Scientist: The target is a DUF192 domain-containing protein from Candidatus Colwellbacteria, and the binder is a 91-residue minibinder.
Target sequence: MKEIELYLKNRRLTVELADTLPRKAKGLMFRKKLESGKGMLFVFKKNQSIPIWMFGMRIPIDIIWINSAKEVVHIERDVEPCTSMHCPIMKSQTPSQYVLEVNAGLSNELGLTINELVSFNLI
Starting binder sequence: MSEEKLRALLFGNGPNANLSDYTEEEVDELIDVFKEVVEELFKEKGFITKEEARKLIKQLEKLESDSEKEEKVIKYLKEYWIKHLKKFLNQ

Backbone model:
């Protein structure tokens, strides 16, 4: 799995890239844990409406929508796994090009808010 | 279940993408990923009731494709889903 460095405020993360259809489709499904400082960055081709759900997830996470200018536009905090077929779909009202998934609680720990700039380079 | 959620189930988060933008190899890899997903779900009891399984089978049987690539995904994944759902219903 390809990984990159990403800075969320002053916190350095090493995130897996979900930049292909199969990788985005699987995401973090069935993972029993996400190590501290780890996450997944979903990469889309353009700014758009990105629906996210917790189907097949086994751990709680924070979900962070990021626009093409690498600014945070929406945050869902402490999102619980969905253990049934009836999973709500979450999305940002503001278009985004990336979605960052990290351990639940990190966004609160960092005081992350809308319009924060996220630093990363896709090579 | 709505058609949006049904397509999300078959294609994961990929229903936002036009499958015509992807190679046949990428489509084959998606099918393999979702076969694995189905197997993992049915290892874990309680994600679906028998009534929900019967309803899902009916919805999957009605689902039609908009393209040759979509037809391929729908054929393999809905048959794979229906196989596991019917096995579950017979337990």
């Amino acid at each position: 799995m390809k990984e990159i460095e990403l800075y969320l405020k002053n916190r350095r993360l090493t995130v897996e890239l979900a930049d292909t259809l199969p990788r985005k489709a699987k995401g973090l499904m069935f993972r029993k844990k996400l190590e501290s400082g780890k996450g997944m960055l979903f990469v889309f081709k353009k700014n758009q409406s990105i629906p996210i759900w917790m189907f097949g997830m086994r751990i709680p996470i924070d979900i962070i929508w990021i626009n093409s200018a690498k600014e945070v536009v929406h945050i869902e905090r402490d999102v619980e796994p969905c253990t049934s077929m009836h999973c709500p779909i979450m999305k940002s009202q503001t278009p985004s090009q990336y979605v960052l998934e990290v351990n639940a609680g990190l966004s609160n720990e960092l005081g992350l808010t809308i319009n924060e700039l996220v630093s990363f380079n896709l090579i | 279940m709505s058609e949006e959620k049904l397509r999300a189930l078959l294609f994961g988060n990929g229903p936002n993408a036009n499958l015509s933008d992807y190679t046949e190899e990428e489509v084959d890899e998606l099918i393999d990923v979702f076969k694995e997903v189905v197997e993992e779900l049915f290892k874990e009891k309680g994600f679906i009731t028998k009534e929900e399984a019967r309803k899902l089978i009916k919805q999957l049987e009605k689902l039609e494709s908009d393209s040759e690539k979509e037809e391929k995904v729908i054929k393999y994944l809905k048959e794979y889903w229906i196989k596991h759902l019917k096995k579950f219903l017979n337990q």
Where does the binder sit?

Colleague: Mostly on a greasy surface made by the target's F30, W53, F55 and M85, with P22, P51 and I89 nearby. Around it lie charged and polar residues, including K26, R58 and H86. The binder covers this with helix 1, the loop after it, helix 2, and the turn into helix 3. Structures and binding effects alike are computed, the latter from a model's own judgement of the interface; nothing here is measured.

Scientist: The starting design is the first baseline, then. Take F11L, in helix 1, where F11 only grazes the target's A25. Beneficial, detrimental or neutral?

Colleague: Neutral, by prediction. L11 grazes A25 just as lightly. The model also loses a backbone-to-backbone hydrogen bond between the binder's F47 and the target's M85, apparently at little cost here. A residue with so little contact probably has little to give. The baseline stays.

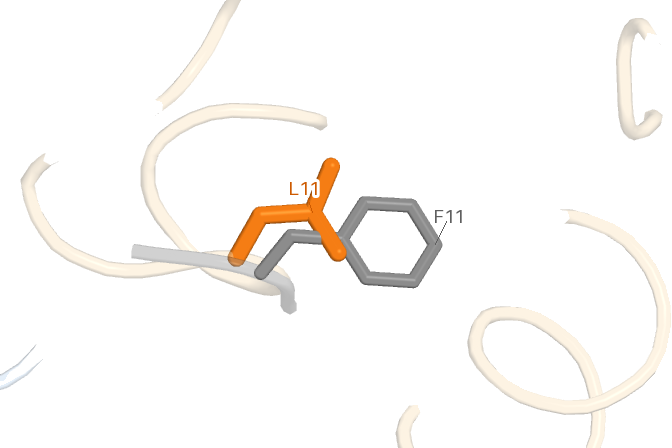
Close-up of F11L, with the old side chain in gray and the new one in orange; no target residue, which would be blue, is close enough to be drawn. In every panel, a dashed line is a polar contact in that particular model; the description keeps to bonds found in a majority of the models.

Scientist: Next, E29K in helix 2. E29 lies against the target's P22. Does the substitution favour or disfavour binding?

Colleague: It is predicted to do neither. K29 rests on P22 as E29 does. Proline's side chain is uncharged, which may be why reversing the charge matters little. The baseline is unchanged.

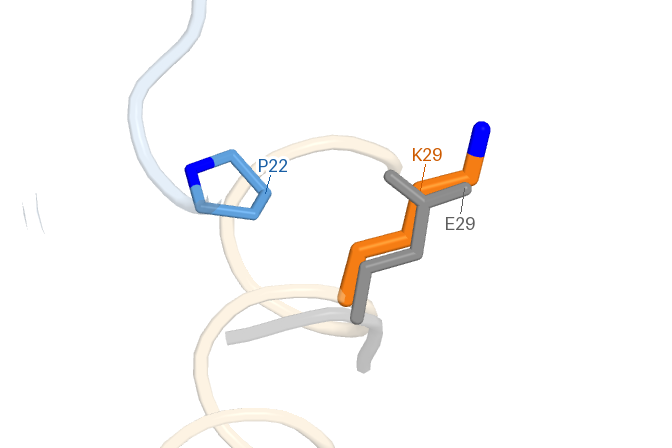
Close-up of E29K beside the target's P22.

Scientist: F47M, in the loop after helix 2. F47 packs against the target's M85 and shares a backbone hydrogen bond with it. Is binding tightened or loosened?

Colleague: Loosened, the model suggests. M47 touches T83 instead, and both contacts with M85 disappear. Helix 1 shifts its contacts too: L9 gains W53 but loses M85. Methionine lacks phenylalanine's flat aromatic ring, which may be part of the loss. The missing hydrogen bond alone is a weak explanation, since the F11L variant lost it without a clear penalty. F47 stays.

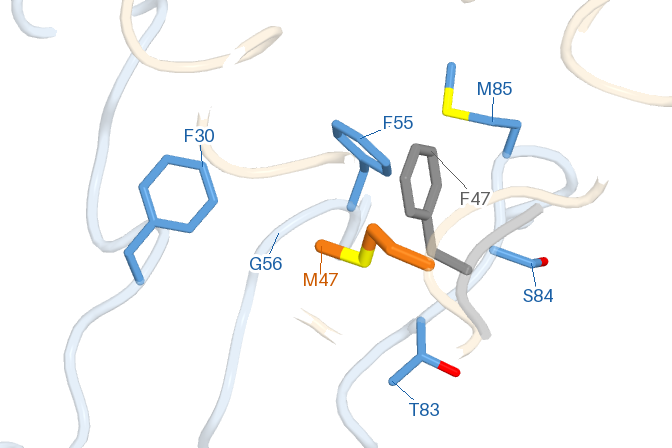
Close-up of F47M with the target's F30, F55, G56, T83, S84 and M85.

Scientist: L19M, in the loop between helices 1 and 2. L19 only brushes the target's L21. Keep or toss?

Colleague: Either; predicted binding is about level. M19 makes fuller contact with L21, yet that brings no clear gain. Both side chains are nonpolar and similar in size, so a small effect is plausible. L19 remains in the baseline.

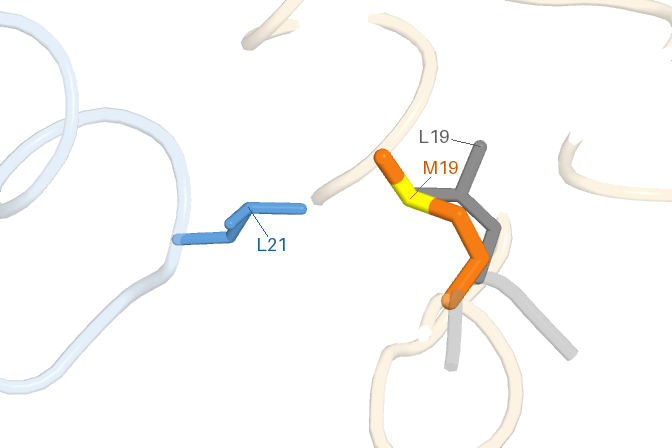
Close-up of L19M beside the target's L21.

Scientist: Suppose E52L is introduced at the start of helix 3, where E52 hydrogen-bonds to the target's H86. Is binding predicted to drop?

Colleague: Yes, it is. L52 packs on M85 but cannot replace the hydrogen bond to H86, because its side chain is purely hydrocarbon. That is a likely reason, though the variant also loses L41's contact with F30 and F47's backbone bond to M85. The baseline keeps E52.

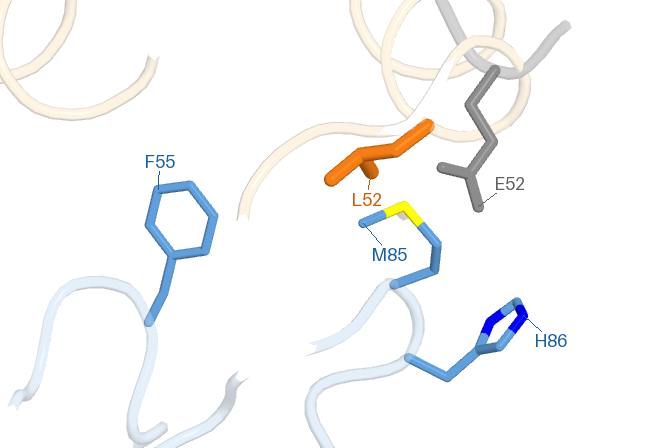
Close-up of E52L with the target's F55, M85 and H86.

Scientist: Back to helix 1 for A8L. A8 packs on the target's W53 with a very small side chain. What label does it get?

Colleague: Beneficial, by prediction. L8 still touches W53 and now reaches P51 and I89 as well. The larger nonpolar side chain probably covers more of this greasy patch. K5 and L9 also gain contact with W53, while E36 loses its salt bridge with K26. The variant becomes the new baseline, carrying A8L.

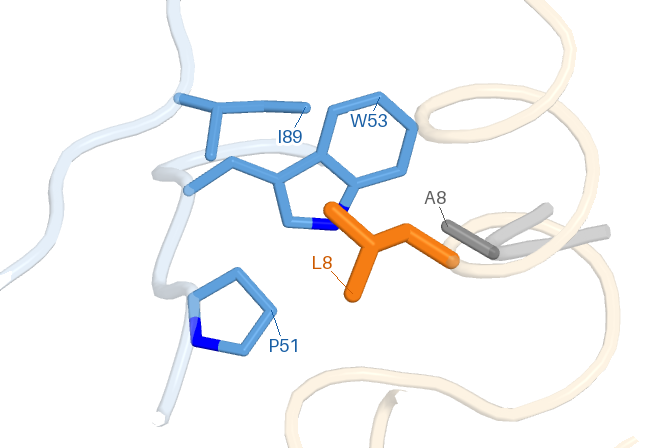
Close-up of A8L with the target's P51, W53 and I89.

Scientist: L9K, one residue along. In this baseline L9 packs on the target's W53, F55 and M85. Does lysine favour or disfavour binding?

Colleague: It is predicted to disfavour it. K9 keeps W53 and M85 and gains a hydrogen bond to M85's backbone, but it gives up F55. Putting a charge among nonpolar side chains is a likely cost. Nearby, K5 loses both W53 and its hydrogen bond to the backbone of C87. L9 stays.

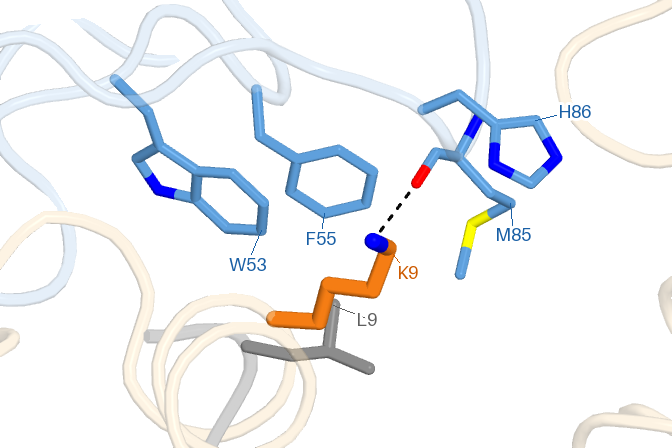
Close-up of L9K with the target's W53, F55, M85 and H86.

Scientist: Then L8V, at the position just changed. L8 covers the target's P51, W53 and I89. Tightened or loosened?

Colleague: Loosened, in the model's estimate. V8 holds on to W53 but loses P51 and I89. Valine is shorter than leucine, so it probably fills the patch less well. The baseline keeps L8.

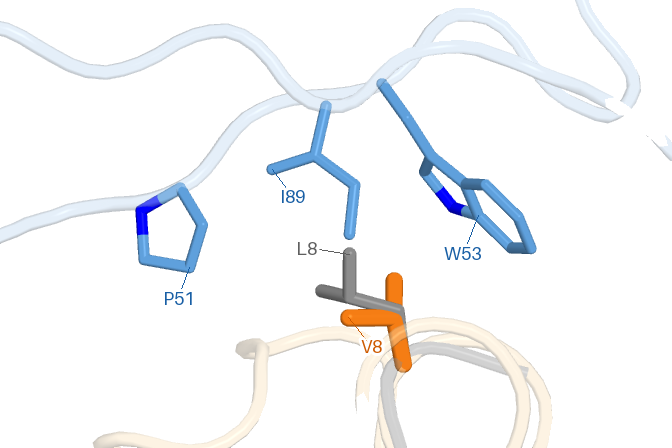
Close-up of L8V with the target's P51, W53 and I89.

Scientist: N16E, in the loop after helix 1. N16 has only faint contact with the target's Q48, S49 and P51. Keep or toss, binding-wise?

Colleague: Either; no clear change is predicted. E16 turns up against F44, while D21 loses its packing on K45. One contact arrives as another goes, which may be why little changes. N16 stays.

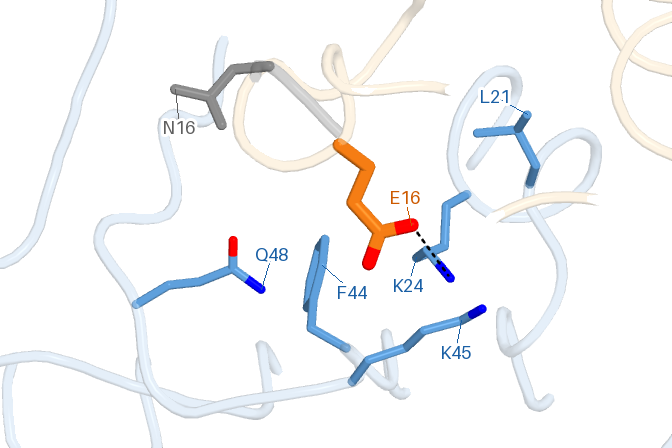
Close-up of N16E, with the old binder laid onto the new pose and the target's L21, K24, F44, K45 and Q48.

Scientist: And if M1I is introduced at the binder's first residue? M1 barely meets the target's M85. Would predicted binding drop?

Colleague: No, it should stay about level. I1 packs more firmly on M85, and E36 regains its salt bridge with K26, but L8 loses P51. Swapping one nonpolar side chain for another at the chain's end probably changes little. The baseline is as before.

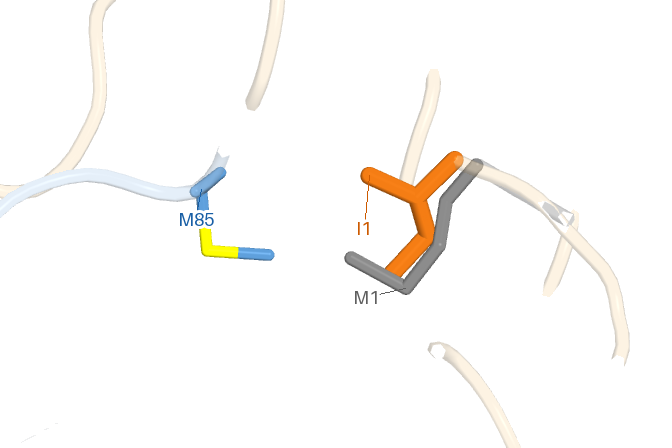
Close-up of M1I beside the target's M85.

Scientist: Y22W, in the loop leading to helix 2. Y22 packs on the target's L21 and K24. Which label fits?

Colleague: Neutral, as predicted. W22 keeps L21 and exchanges K24 for T20, while L8 again loses P51. Both side chains are large and aromatic, so either may serve against L21. Y22 remains.

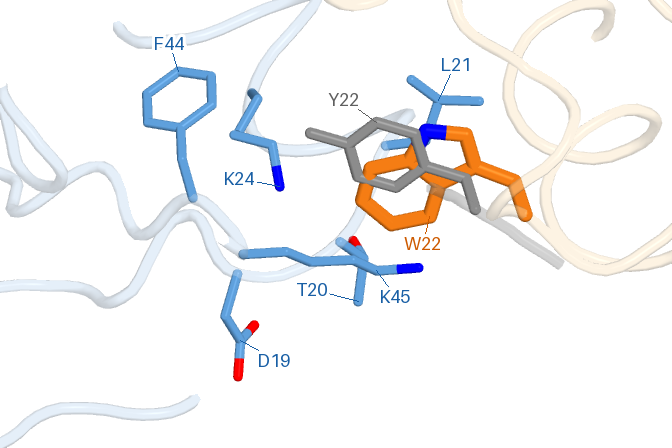
Close-up of Y22W with the target's D19, T20, L21, K24, F44 and K45.

Scientist: Position 29 again, this time E29F. E29 still rests on the target's P22. Does phenylalanine favour binding or disfavour it?

Colleague: The prediction is that it disfavours it. F29 still packs on P22, so the listed contacts don't explain the loss. Glutamate and lysine are roughly equal here, which hints that the position prefers a charged side chain to a large greasy one. The baseline keeps E29.

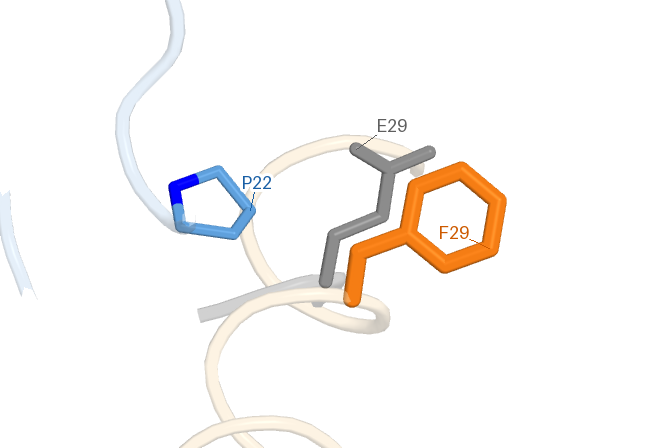
Close-up of E29F beside the target's P22.

Scientist: E44V, near the end of helix 2. E44 forms a salt bridge with the target's R58. Does losing it tighten or loosen binding?

Colleague: Seemingly neither, according to the model. V44 only skims T83, and the salt bridge is gone. Elsewhere E26 gains contact with P22 as V33 loses it. This salt bridge probably contributes little overall, perhaps because pulling charged groups out of water has its own cost. E44 stays.

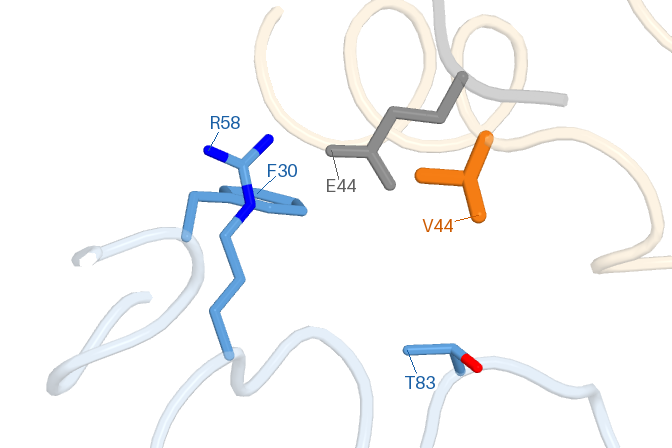
Close-up of E44V with the target's F30, R58 and T83.

Scientist: G14W, in the first loop. G14 has slight contact with the target's K24, F44 and P51. Keep it or toss it?

Colleague: Either, since binding is predicted to be about the same. W14 packs on L21, and E36 regains its salt bridge with K26. The added contacts bring no clear gain, and they don't show why. G14 remains.

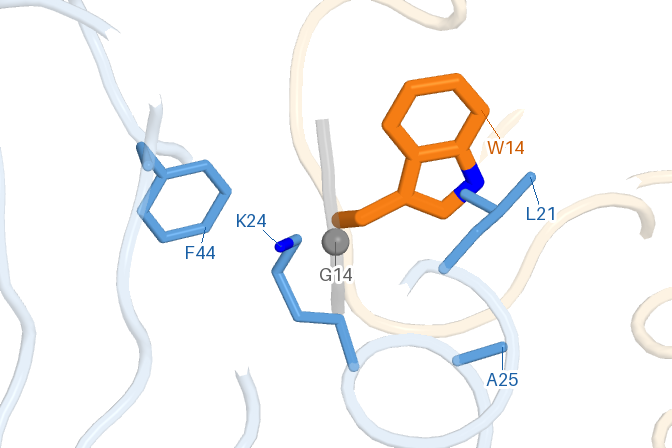
Close-up of G14W with the target's L21, K24, A25 and F44.

Scientist: Assume E26F, early in helix 2. E26's side chain hydrogen-bonds to the backbone of the target's L21. Is a drop predicted?

Colleague: Yes. F26 packs on T20 and P22, but its hydrocarbon side chain cannot make that hydrogen bond. This is a plausible cause, though L8 also loses P51 and V33 loses P22. The baseline keeps E26.

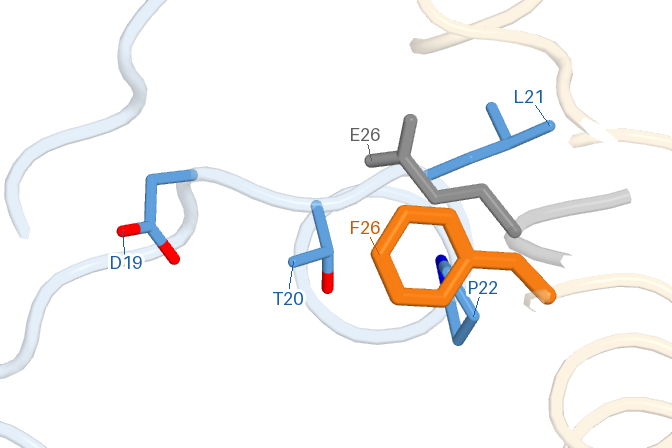
Close-up of E26F with the target's D19, T20, L21 and P22.

Scientist: F34I, in the middle of helix 2. F34 packs on the target's A25. Beneficial, detrimental or neutral?

Colleague: Beneficial, the model predicts, even though I34 barely reaches A25. The contacts don't account for the gain; they only suggest that a large aromatic ring isn't needed here. F34I joins A8L in the new baseline.

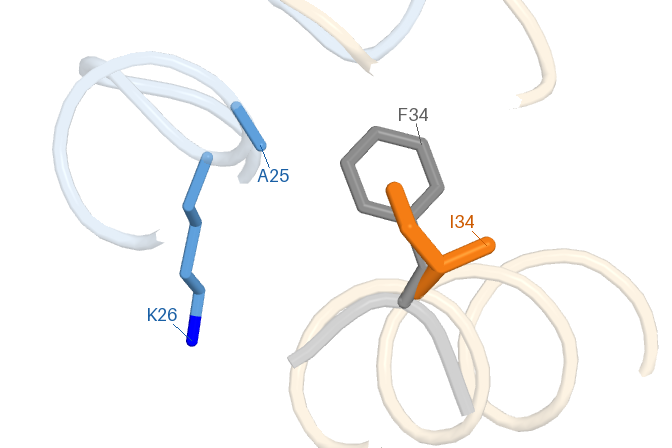
Close-up of F34I with the target's A25 and K26.

Scientist: E40T, further along helix 2. E40 lies against the target's F30. Would threonine favour or disfavour binding?

Colleague: It is predicted to favour it. T40 still packs on F30, so the contact itself is kept. A smaller, uncharged side chain probably suits that aromatic surface better than a glutamate. E40T is carried forward with A8L and F34I.

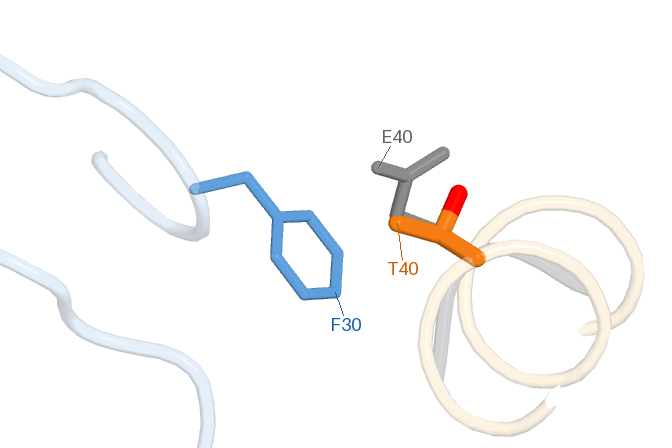
Close-up of E40T beside the target's F30.

Scientist: Which design comes out best overall?

Colleague: That one, with A8L, F34I and E40T together. It is predicted to be far better than the starting design, and its modelled interface is confident. Whether it really binds is unknown.
Final binder sequence: MSEEKLRLLLFGNGPNANLSDYTEEEVDELIDVIKEVVETLFKEKGFITKEEARKLIKQLEKLESDSEKEEKVIKYLKEYWIKHLKKFLNQ

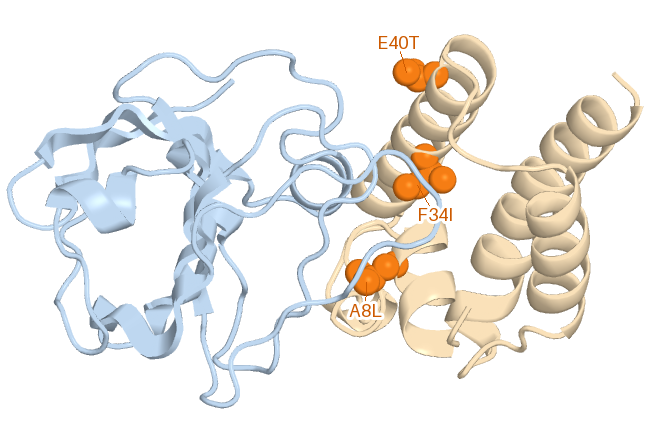
The whole final complex, with the target in pale blue, the binder in pale orange and the side chains that differ from the start as orange spheres.

Scientist: So what does this target want from a binder?

Colleague: The predictions favor a nonpolar core. Position 8 wants leucine, which reaches P51, W53 and I89; alanine and valine both do worse. Position 9 wants leucine rather than lysine against W53, F55 and M85, and position 47 favors phenylalanine over methionine near M85. At 40, by F30, threonine beats glutamate.

Polar groups matter at the edges. Glutamate is favored at 26, by L21's backbone, and at 52, by H86, though other contacts shifted when each was replaced. Yet E44's salt bridge with R58 looks dispensable.

What to avoid is a charge in the greasy centre, or a greasy side chain in place of a useful hydrogen bond. Phenylalanine is also disfavored at 29, where either charge is tolerated, and isoleucine beats it at 34, both for reasons the contacts leave open. Extra contact isn't a gain in itself: L19M, M1I and G14W all add some without a clear predicted benefit.